The target is a KEOPS complex component from Methanothermobacter, and the binder is an 82-residue minibinder.

Target sequence: MKIEVAGYRGRIGSVEGILSELRKFRGTVQLLDARAVAGRDHALHGALHAVRAFERGNNISSDTGIEVCLRIAGMRQISRALELLGIREGEMEICAVLIDCDEGLEFLDSRFQRDDGVLEPDEEYLRRLYGLGAEADLLGVEDALIERTTMLIIDS

Starting binder sequence: MSKKFKKISKKKYKKVKKLIKKAFKLIRKLVDFISDNKADPEEIKILLNAFKAQRKVMDDPDDDDDEDELKKGIKKLKKVLD

The predicted pose of the binder on its target:
């Protein structure tokens, strides 16, 4: 099992269009709004636990990509996770999570501009987006969000 | 979050922060381990107690009893992970 996280910049003309291309791959390619992700470790941690949820039969969603969104956001409600992490039409900073999908990375490299710098968190924005308090001061924003994923796992 | 973080000394804040970060790392490691394997009930209990102790210290960082509880949780987490 191989999980990769990559940052991209580019324009999305049709969300449905890009999703239909990604569904052609055997592995998983999930695109996320990079502004709602607190870094590479946050995305890797969430993706790892999405895979483990499937292996243990504790997955919330039948779709691996959606499960990645749930675990990254630390949420059980699909609609809420997608509101935070879903891609949209227009110019985007994208966090791509790839699970057993080398071909997906080649596709994304040809479709968007690789820029892992988008994975650097905007801490003030993330604090407001997720409603973080003292835990962000004590742990840092990334680790505070990872702890939300950890709590979701413990409560499973 | 806890209003009391604004009222403690900088030295105490740094000390409490260090304990909270240590607990986070150990809790994460144990959760990662049990996600690969079935955890026994004692491991789950240690994990939940450590997490609760961490939350109590975050809510009241000037309570020495909560700090001692967190230190005990950290010790138990280390033993299980050893």
């Amino acid at each position: 099992m191989k999980i990769e996280v990559a940052g991209y910049r580019g324009r999305i003309g049709s969300v449905e269009g890009i999703l239909s291309e990604l569904r052609k791959f055997r592995g998983t390619v999930q695109l996320l709004d990079a502004r709602a992700v607190a870094g590479r470790d946050h995305a890797l941690h969430g993706a790892l636990h999405a895979v483990r949820a499937f292996e243990r039969g504790n997955n919330i969603s039948s779709d691996t990509g959606i499960e990645v969104c749930l675990r990254i956001a630390g949420m059980r409600q699909i609609s809420r996770a997608l509101e935070l992490l879903g891609i949209r039409e227009g110019e985007m900073e994208i966090c791509a999570v790839l699970i057993d999908c080398d071909e997906g990375l080649e596709f994304l490299d040809s479709r968007f501009q690789r820029d892992d710098g988008v994975l650097e968190p905007d801490e003030e924005y993330l604090r407001r987006l997720y409603g973080l308090g003292a835990e962000a001061d004590l742990l840092g924003v990334e680790d505070a969000l990872i702890e939300r994923t950890t709590m979701l796992i413990i409560d499973s | 979050m806890s209003k009391k973080f604004k009222k403690i000394s900088k030295k105490k804040y740094k000390k409490v922060k260090k304990l909270i970060k240590k607990a986070f790392k150990l809790i994460r490691k144990l959760v990662d381990f049990i996600s690969d394997n079935k955890a026994d009930p004692e491991e789950i209990k240690i994990l939940l107690n450590a997490f609760k102790a961490q939350r109590k210290v975050m809510d009241d960082p000037d309570d020495d009893d909560d700090e001692d509880e967190l230190k005990k949780g950290i010790k138990k987490l280390k033993k299980v992970l050893d």

The structures and binding outcomes reported here all came from computational prediction, not from measurement, so whether any of these designs really binds is unknown. Each trial was compared with the parent, meaning the best design so far.

## Trial 1: F51R

The first mutation replaced F51, in helix 3 of the binder, with arginine. In the parent, the F51 ring packed against the target's E147 and M151. Carrying F51R, the binder was predicted to attach to the target less firmly, and the parent was kept. R51 still lay against E147 and M151 and added a salt bridge to E147, but Q54 of the binder lost its hydrogen bond to that same glutamate. The likely reason is that a charged side chain was a poor substitute for a large aromatic one beside M151, even with an acid close by.

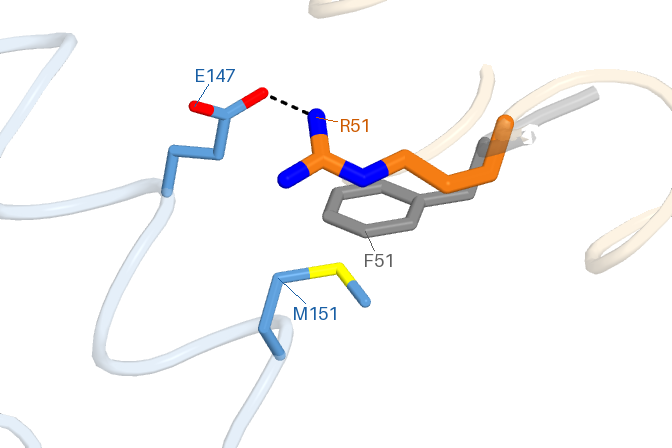
Close-up of F51R, with the old side chain in gray, the new one in orange and target residues E147 and M151 in blue. The close-ups each come from a single predicted structure, whose polar contacts are dashed; the discussion ignores those that don't recur across predictions.

## Trial 2: R28F

R28 sits in helix 2 of the binder. In the parent it formed a salt bridge with the target's D41 and packed on H45 and I146. The mutation put phenylalanine there. The model suggested that R28F hinders recognition of the target, and the parent stayed in place. F28 kept the packing on H45 and I146 but had no charge to offer D41. Losing that ion pair probably accounts for the weaker prediction.

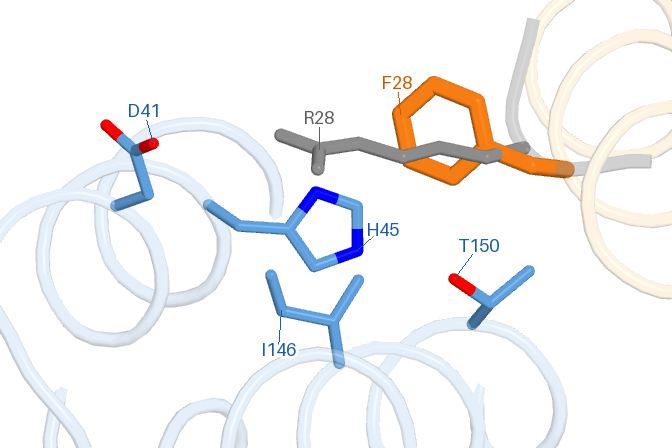
Close-up of R28F, with target residues D41, H45, I146 and T150.

## Trial 3: V31L

V31, also in helix 2 of the binder, packed on the target's T150, I153 and I154. The mutation to leucine kept the side chain hydrophobic and made it one carbon larger. The binder bearing V31L was predicted to engage the target far less tightly than the parent, so the mutation was dropped. The modelled complex was too uncertain for its contacts to be read. Since polarity hardly changed, the extra size is the likeliest culprit, which would point to a snug fit around V31.

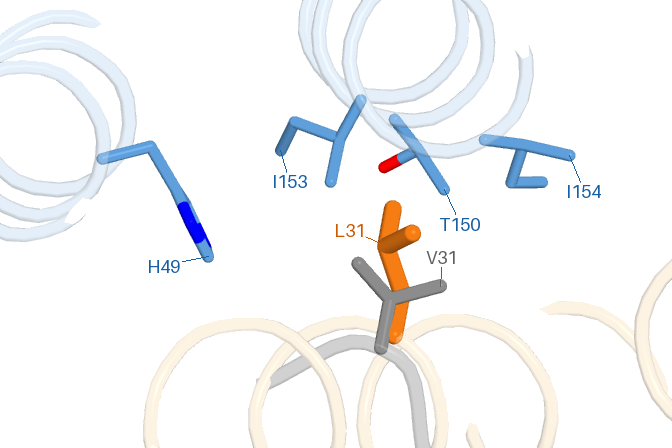
Close-up of V31L, laid onto the parent's pose, with target residues H49, T150, I153 and I154.

## Trial 4: Y13A

Y13, in helix 2 of the binder, rested against the target's L138. The mutation to alanine cut the side chain back to a single methyl group. Set against the parent, Y13A was predicted to be much worse, and it was not carried forward. No reliable placement on the target emerged, so there were no new contacts to compare. The probable cause is the loss of the large aromatic surface that had covered L138.

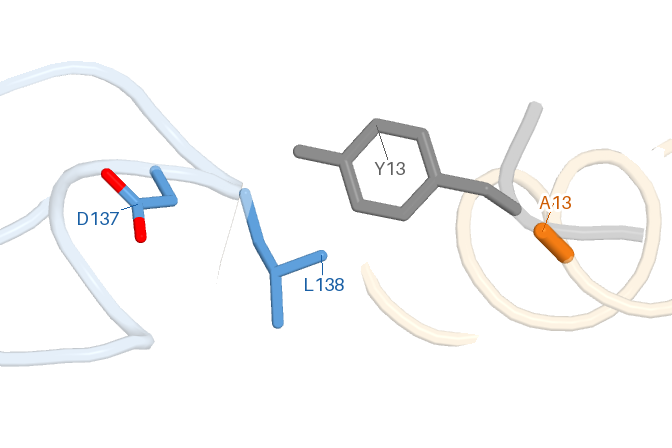
Close-up of Y13A, with target residues D137 and L138.

## Trial 5: Y13F

The same position was tried with phenylalanine, which keeps the ring of Y13 and removes only its hydroxyl. The old residue's contact was again the packing on the target's L138. Y13F was predicted to be binding-neutral, and the parent was retained. F13 still packed on L138, while the binder's F5 gained a contact with the target's A134. It seems that the ring mattered here and the hydroxyl did not.

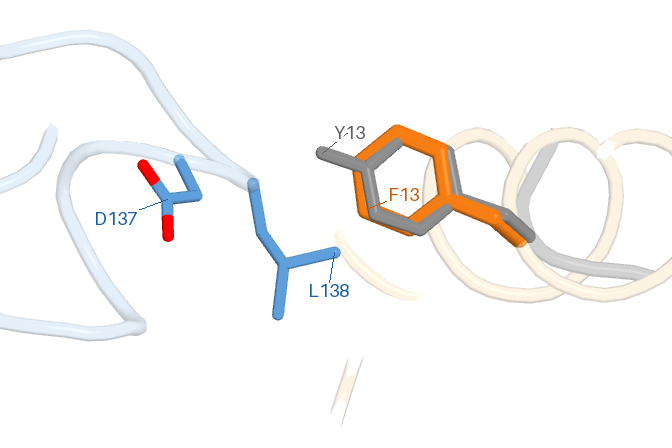
Close-up of Y13F, with target residues D137 and L138.

## Trial 6: M58E

M58, in helix 3 of the binder, packed on the target's E135, L138 and L139. The mutation exchanged this flexible hydrophobic side chain for glutamate. Carrying M58E, the binder was expected to attach to the target far less firmly, and the parent stood. The interface was not predicted clearly enough to list contacts. A negative charge placed beside leucines and the target's own E135 would be unfavorable on both counts, which probably explains the drop.

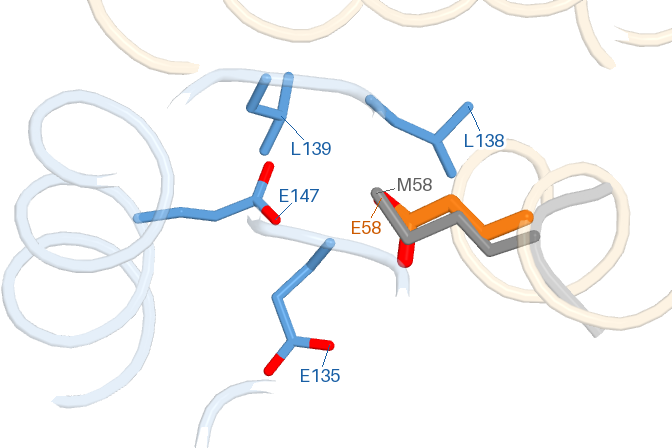
Close-up of M58E, laid onto the parent's pose, with target residues E135, L138, L139 and E147.

## Trial 7: I27L

I27, in helix 2 of the binder, sat at the edge of the interface, only grazing the target's T150. The mutation to leucine changed the shape of the side chain but not its size or its hydrophobic character. The model suggested that I27L enhances recognition of the target, and the mutation was carried forward into a new parent. L27 made slight contact with E147 as well as T150. So small a change in contacts does not really explain the gain.

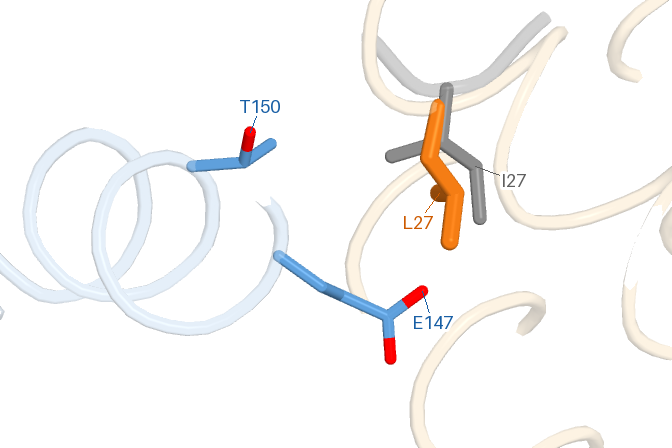
Close-up of I27L, with target residues E147 and T150.

## Trial 8: F5L

F5, in helix 1 of the binder, packed on the target's L138. The mutation replaced the ring with leucine, which is smaller but still hydrophobic. The binder bearing F5L was predicted to engage the target more tightly than the parent, and it became the new parent, now holding I27L and F5L. L5 packed on A134 and D137 as well as L138. Nearby, M1 packed on D137, while S2 packed on A134 and made a backbone hydrogen bond to D137. The smaller side chain may have let this end of the binder settle closer.

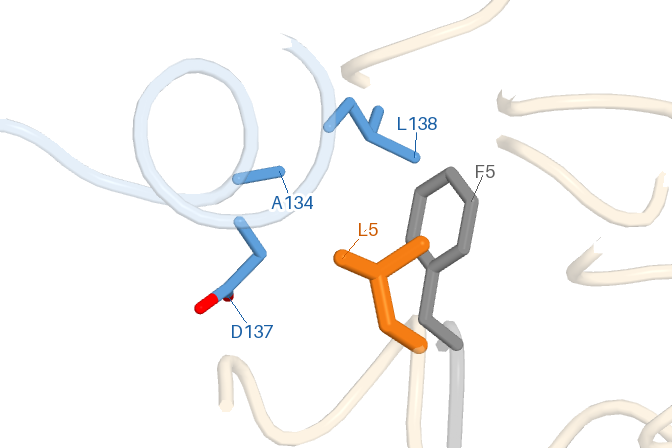
Close-up of F5L, with target residues A134, D137 and L138.

## Trial 9: Y13V

In this parent, Y13 of the binder packed on the target's L138 and also hydrogen-bonded to the backbone of D137. The mutation to valine removed both the ring and the hydroxyl. Next to the parent, Y13V was predicted to be worse, and it was set aside. V13 kept no lasting contact with the target, and the binder's S2 and L5 both lost their packing on A134. Valine is probably too small to cover what the tyrosine ring had covered.

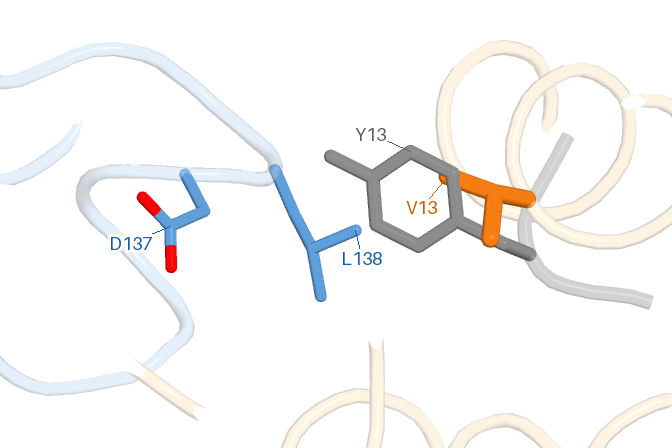
Close-up of Y13V, with target residues D137 and L138.

## Trial 10: L27D

L27 of the binder, introduced in trial 7, touched the target's E147 and T150 only lightly. The mutation to aspartate put a negative charge there. L27D was predicted to be a large loss for binding, and the parent was unchanged. D27 ended up near E147, which carries the same charge, and the binder's Y13 lost its hydrogen bond to the backbone of D137. Repulsion between the two acids is the likely reason.

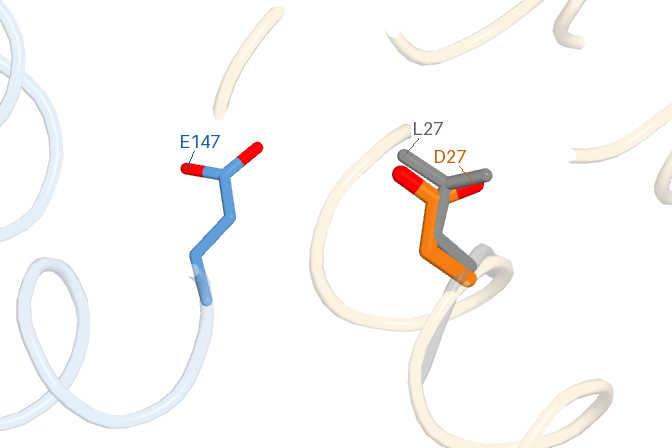
Close-up of L27D, with target residue E147.

## Trial 11: F51R

This mutation was tried again, now in the parent carrying I27L and F5L. F51 of the binder still packed on the target's E147 and M151. Carrying F51R, the binder was predicted to attach to the target much less firmly, and the parent was kept. R51 packed on M151 and I154 and formed a salt bridge with D155, while the binder's R28 lost its salt bridge with D41. As before, a new ion pair apparently did not make up for the missing aromatic ring.

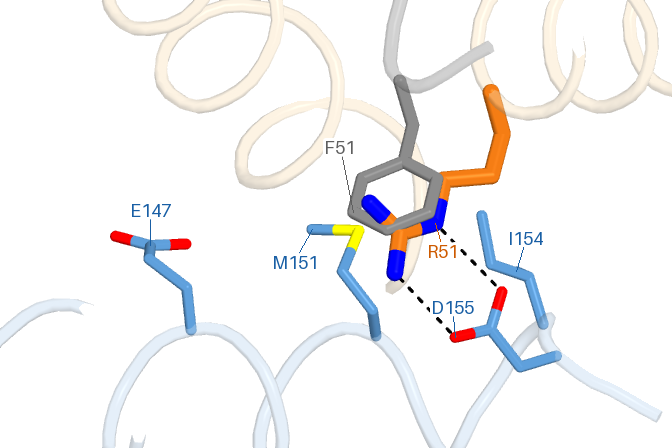
Close-up of F51R in the later parent, with target residues E147, M151, I154 and D155.

## Trial 12: L5V

L5 of the binder packed on the target's A134, D137 and L138. The mutation to valine shortened it by one carbon while keeping it hydrophobic. The model suggested that L5V strongly hinders recognition of the target, and leucine stayed. The predicted complex was too unsettled to show what V5 touched. Valine's shorter reach is a plausible reason.

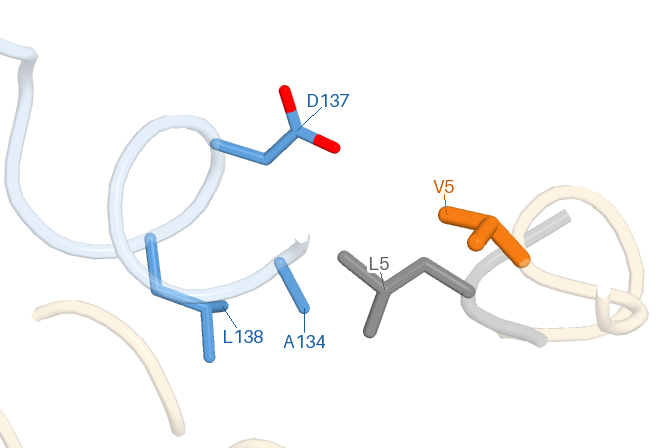
Close-up of L5V, with target residues A134, D137 and L138.

## Trial 13: D32E

D32, in helix 2 of the binder, hydrogen-bonded to the target's H49, and its backbone hydrogen-bonded to R52. The mutation to glutamate kept the negative charge on a longer side chain. The binder bearing D32E was predicted to engage the target about as tightly as the parent, which was retained. E32 lost both hydrogen bonds and only brushed H45 and H49, while the binder's L47 gained packing on M151. Keeping the charge may have helped to offset the lost bonds.

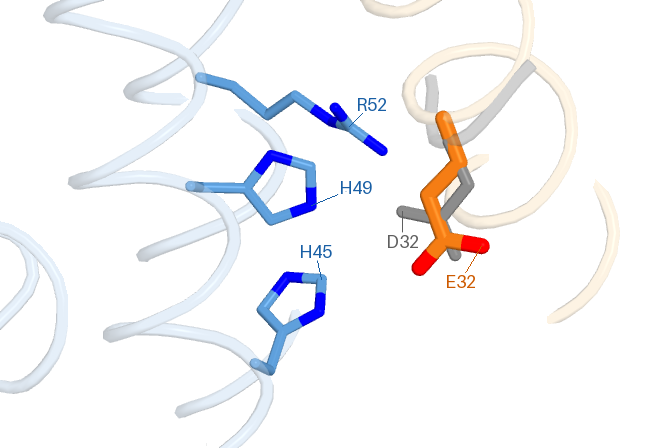
Close-up of D32E, with target residues H45, H49 and R52.

## Trial 14: Q54R

Q54, in helix 3 of the binder, hydrogen-bonded to the target's E147. The mutation to arginine made the side chain longer and positively charged. Measured against the parent, Q54R was predicted to be far worse, and it was discarded. No dependable pose was obtained. Opposite charges should attract, so charge alone does not account for this result, and the cause stays open.

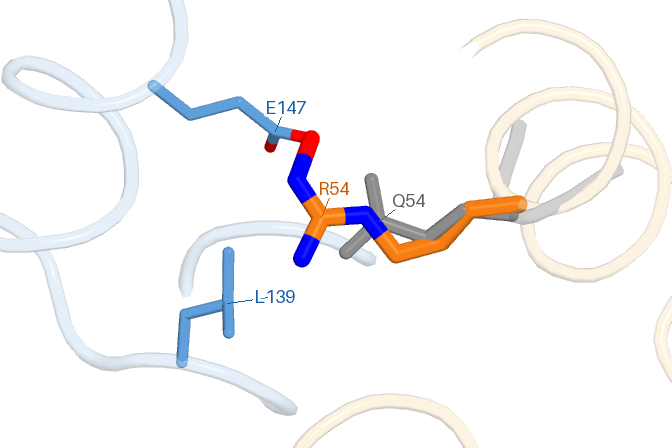
Close-up of Q54R, with target residues L139 and E147.

## Trial 15: I34K

I34, in a loop of the binder, came only just within reach of the target's R56. The mutation to lysine swapped a hydrophobic side chain for a charged one. I34K was predicted to be a gain for binding, and it joined I27L and F5L in the new parent. K34 held no steady contact with the target, and the binder's D36 lost its salt bridge with R52. The contacts therefore do not explain the gain, though a charged side chain generally suits an exposed loop better than isoleucine does.

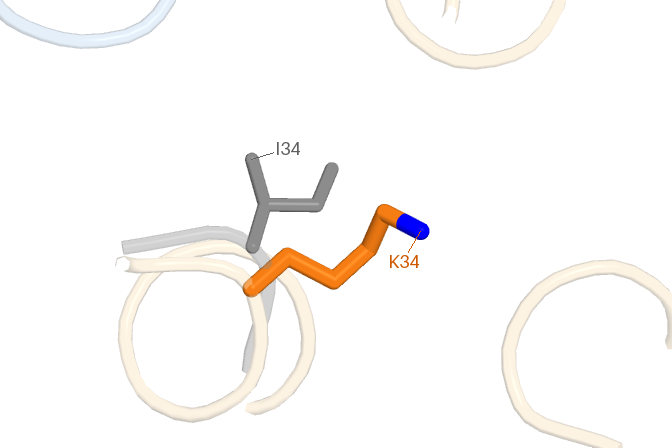
Close-up of I34K, where no target residue lies close enough to be drawn.

## Trial 16: N37G

N37, in the same loop of the binder, made marginal contact with the target's R56. The mutation to glycine removed its side chain altogether. Carrying N37G, the binder was predicted to attach to the target with about equal firmness, and the parent was left as it was. G37 remained at the margin of R56. The asparagine side chain probably contributed little.

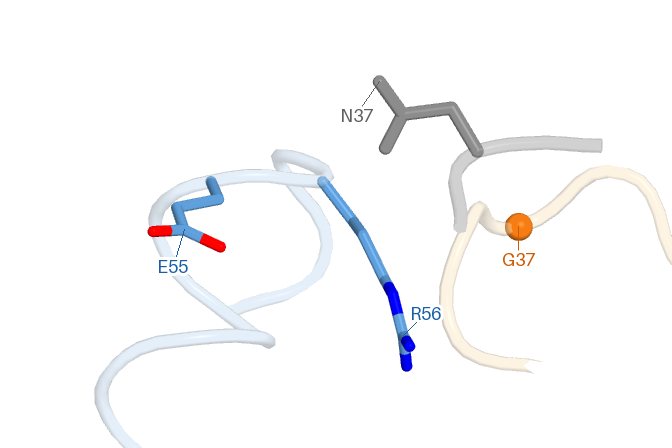
Close-up of N37G, with target residues E55 and R56.

## Trial 17: F24Y

F24, in helix 2 of the binder, packed on the target's L139, D143, I146 and E147. The mutation to tyrosine kept the ring and added a hydroxyl. The model suggested that F24Y does not noticeably affect recognition of the target, and F24 was kept. Y24 held all four packing contacts and gained a hydrogen bond to D143. That extra bond brought no clear predicted benefit, perhaps because the ring already did most of the work.

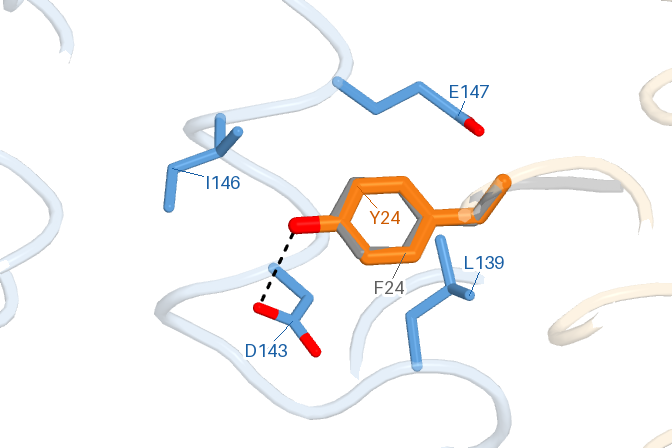
Close-up of F24Y, with target residues L139, D143, I146 and E147.

## Final design

The best design combined I27L, F5L and I34K, and was predicted to bind far better than the starting binder.

Final binder sequence: MSKKLKKISKKKYKKVKKLIKKAFKLLRKLVDFKSDNKADPEEIKILLNAFKAQRKVMDDPDDDDDEDELKKGIKKLKKVLD

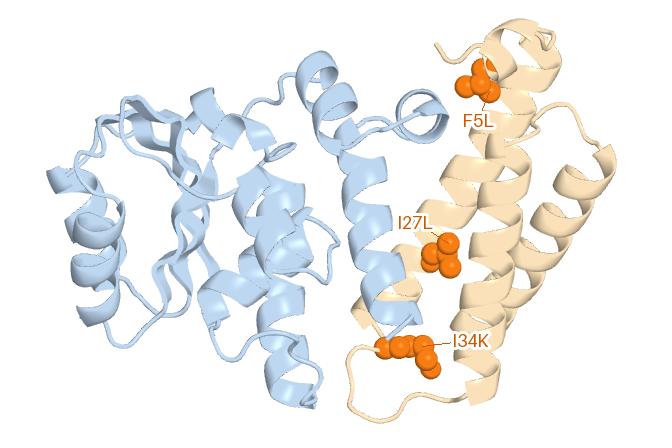
The whole final complex, with the target in pale blue, the binder in pale orange and the side chains that differ from the start as orange spheres.

## What this target wants from a binder

The predictions favor a mostly hydrophobic face on the binder, with a few polar contacts around it. At position 5, leucine was preferred to both phenylalanine and valine. Position 13 calls for an aromatic ring over the target's L138, with or without a hydroxyl. Position 24 accepted either phenylalanine or tyrosine. Valine at 31, phenylalanine at 51 and methionine at 58 each outperformed the one alternative tried, though F51R failed in two different parents.

Among the polar positions, arginine at 28 can pair with the target's D41, an acid at 32 sits near H49 and R52, and glutamine at 54 reaches E147. At the edge, leucine at 27 and lysine at 34 were favored for reasons the contacts leave unclear.

The predictions advise against acids on the binder near the target's E135 and E147, against shrinking the ring at 13, and against giving up buried hydrophobic surface for a new salt bridge.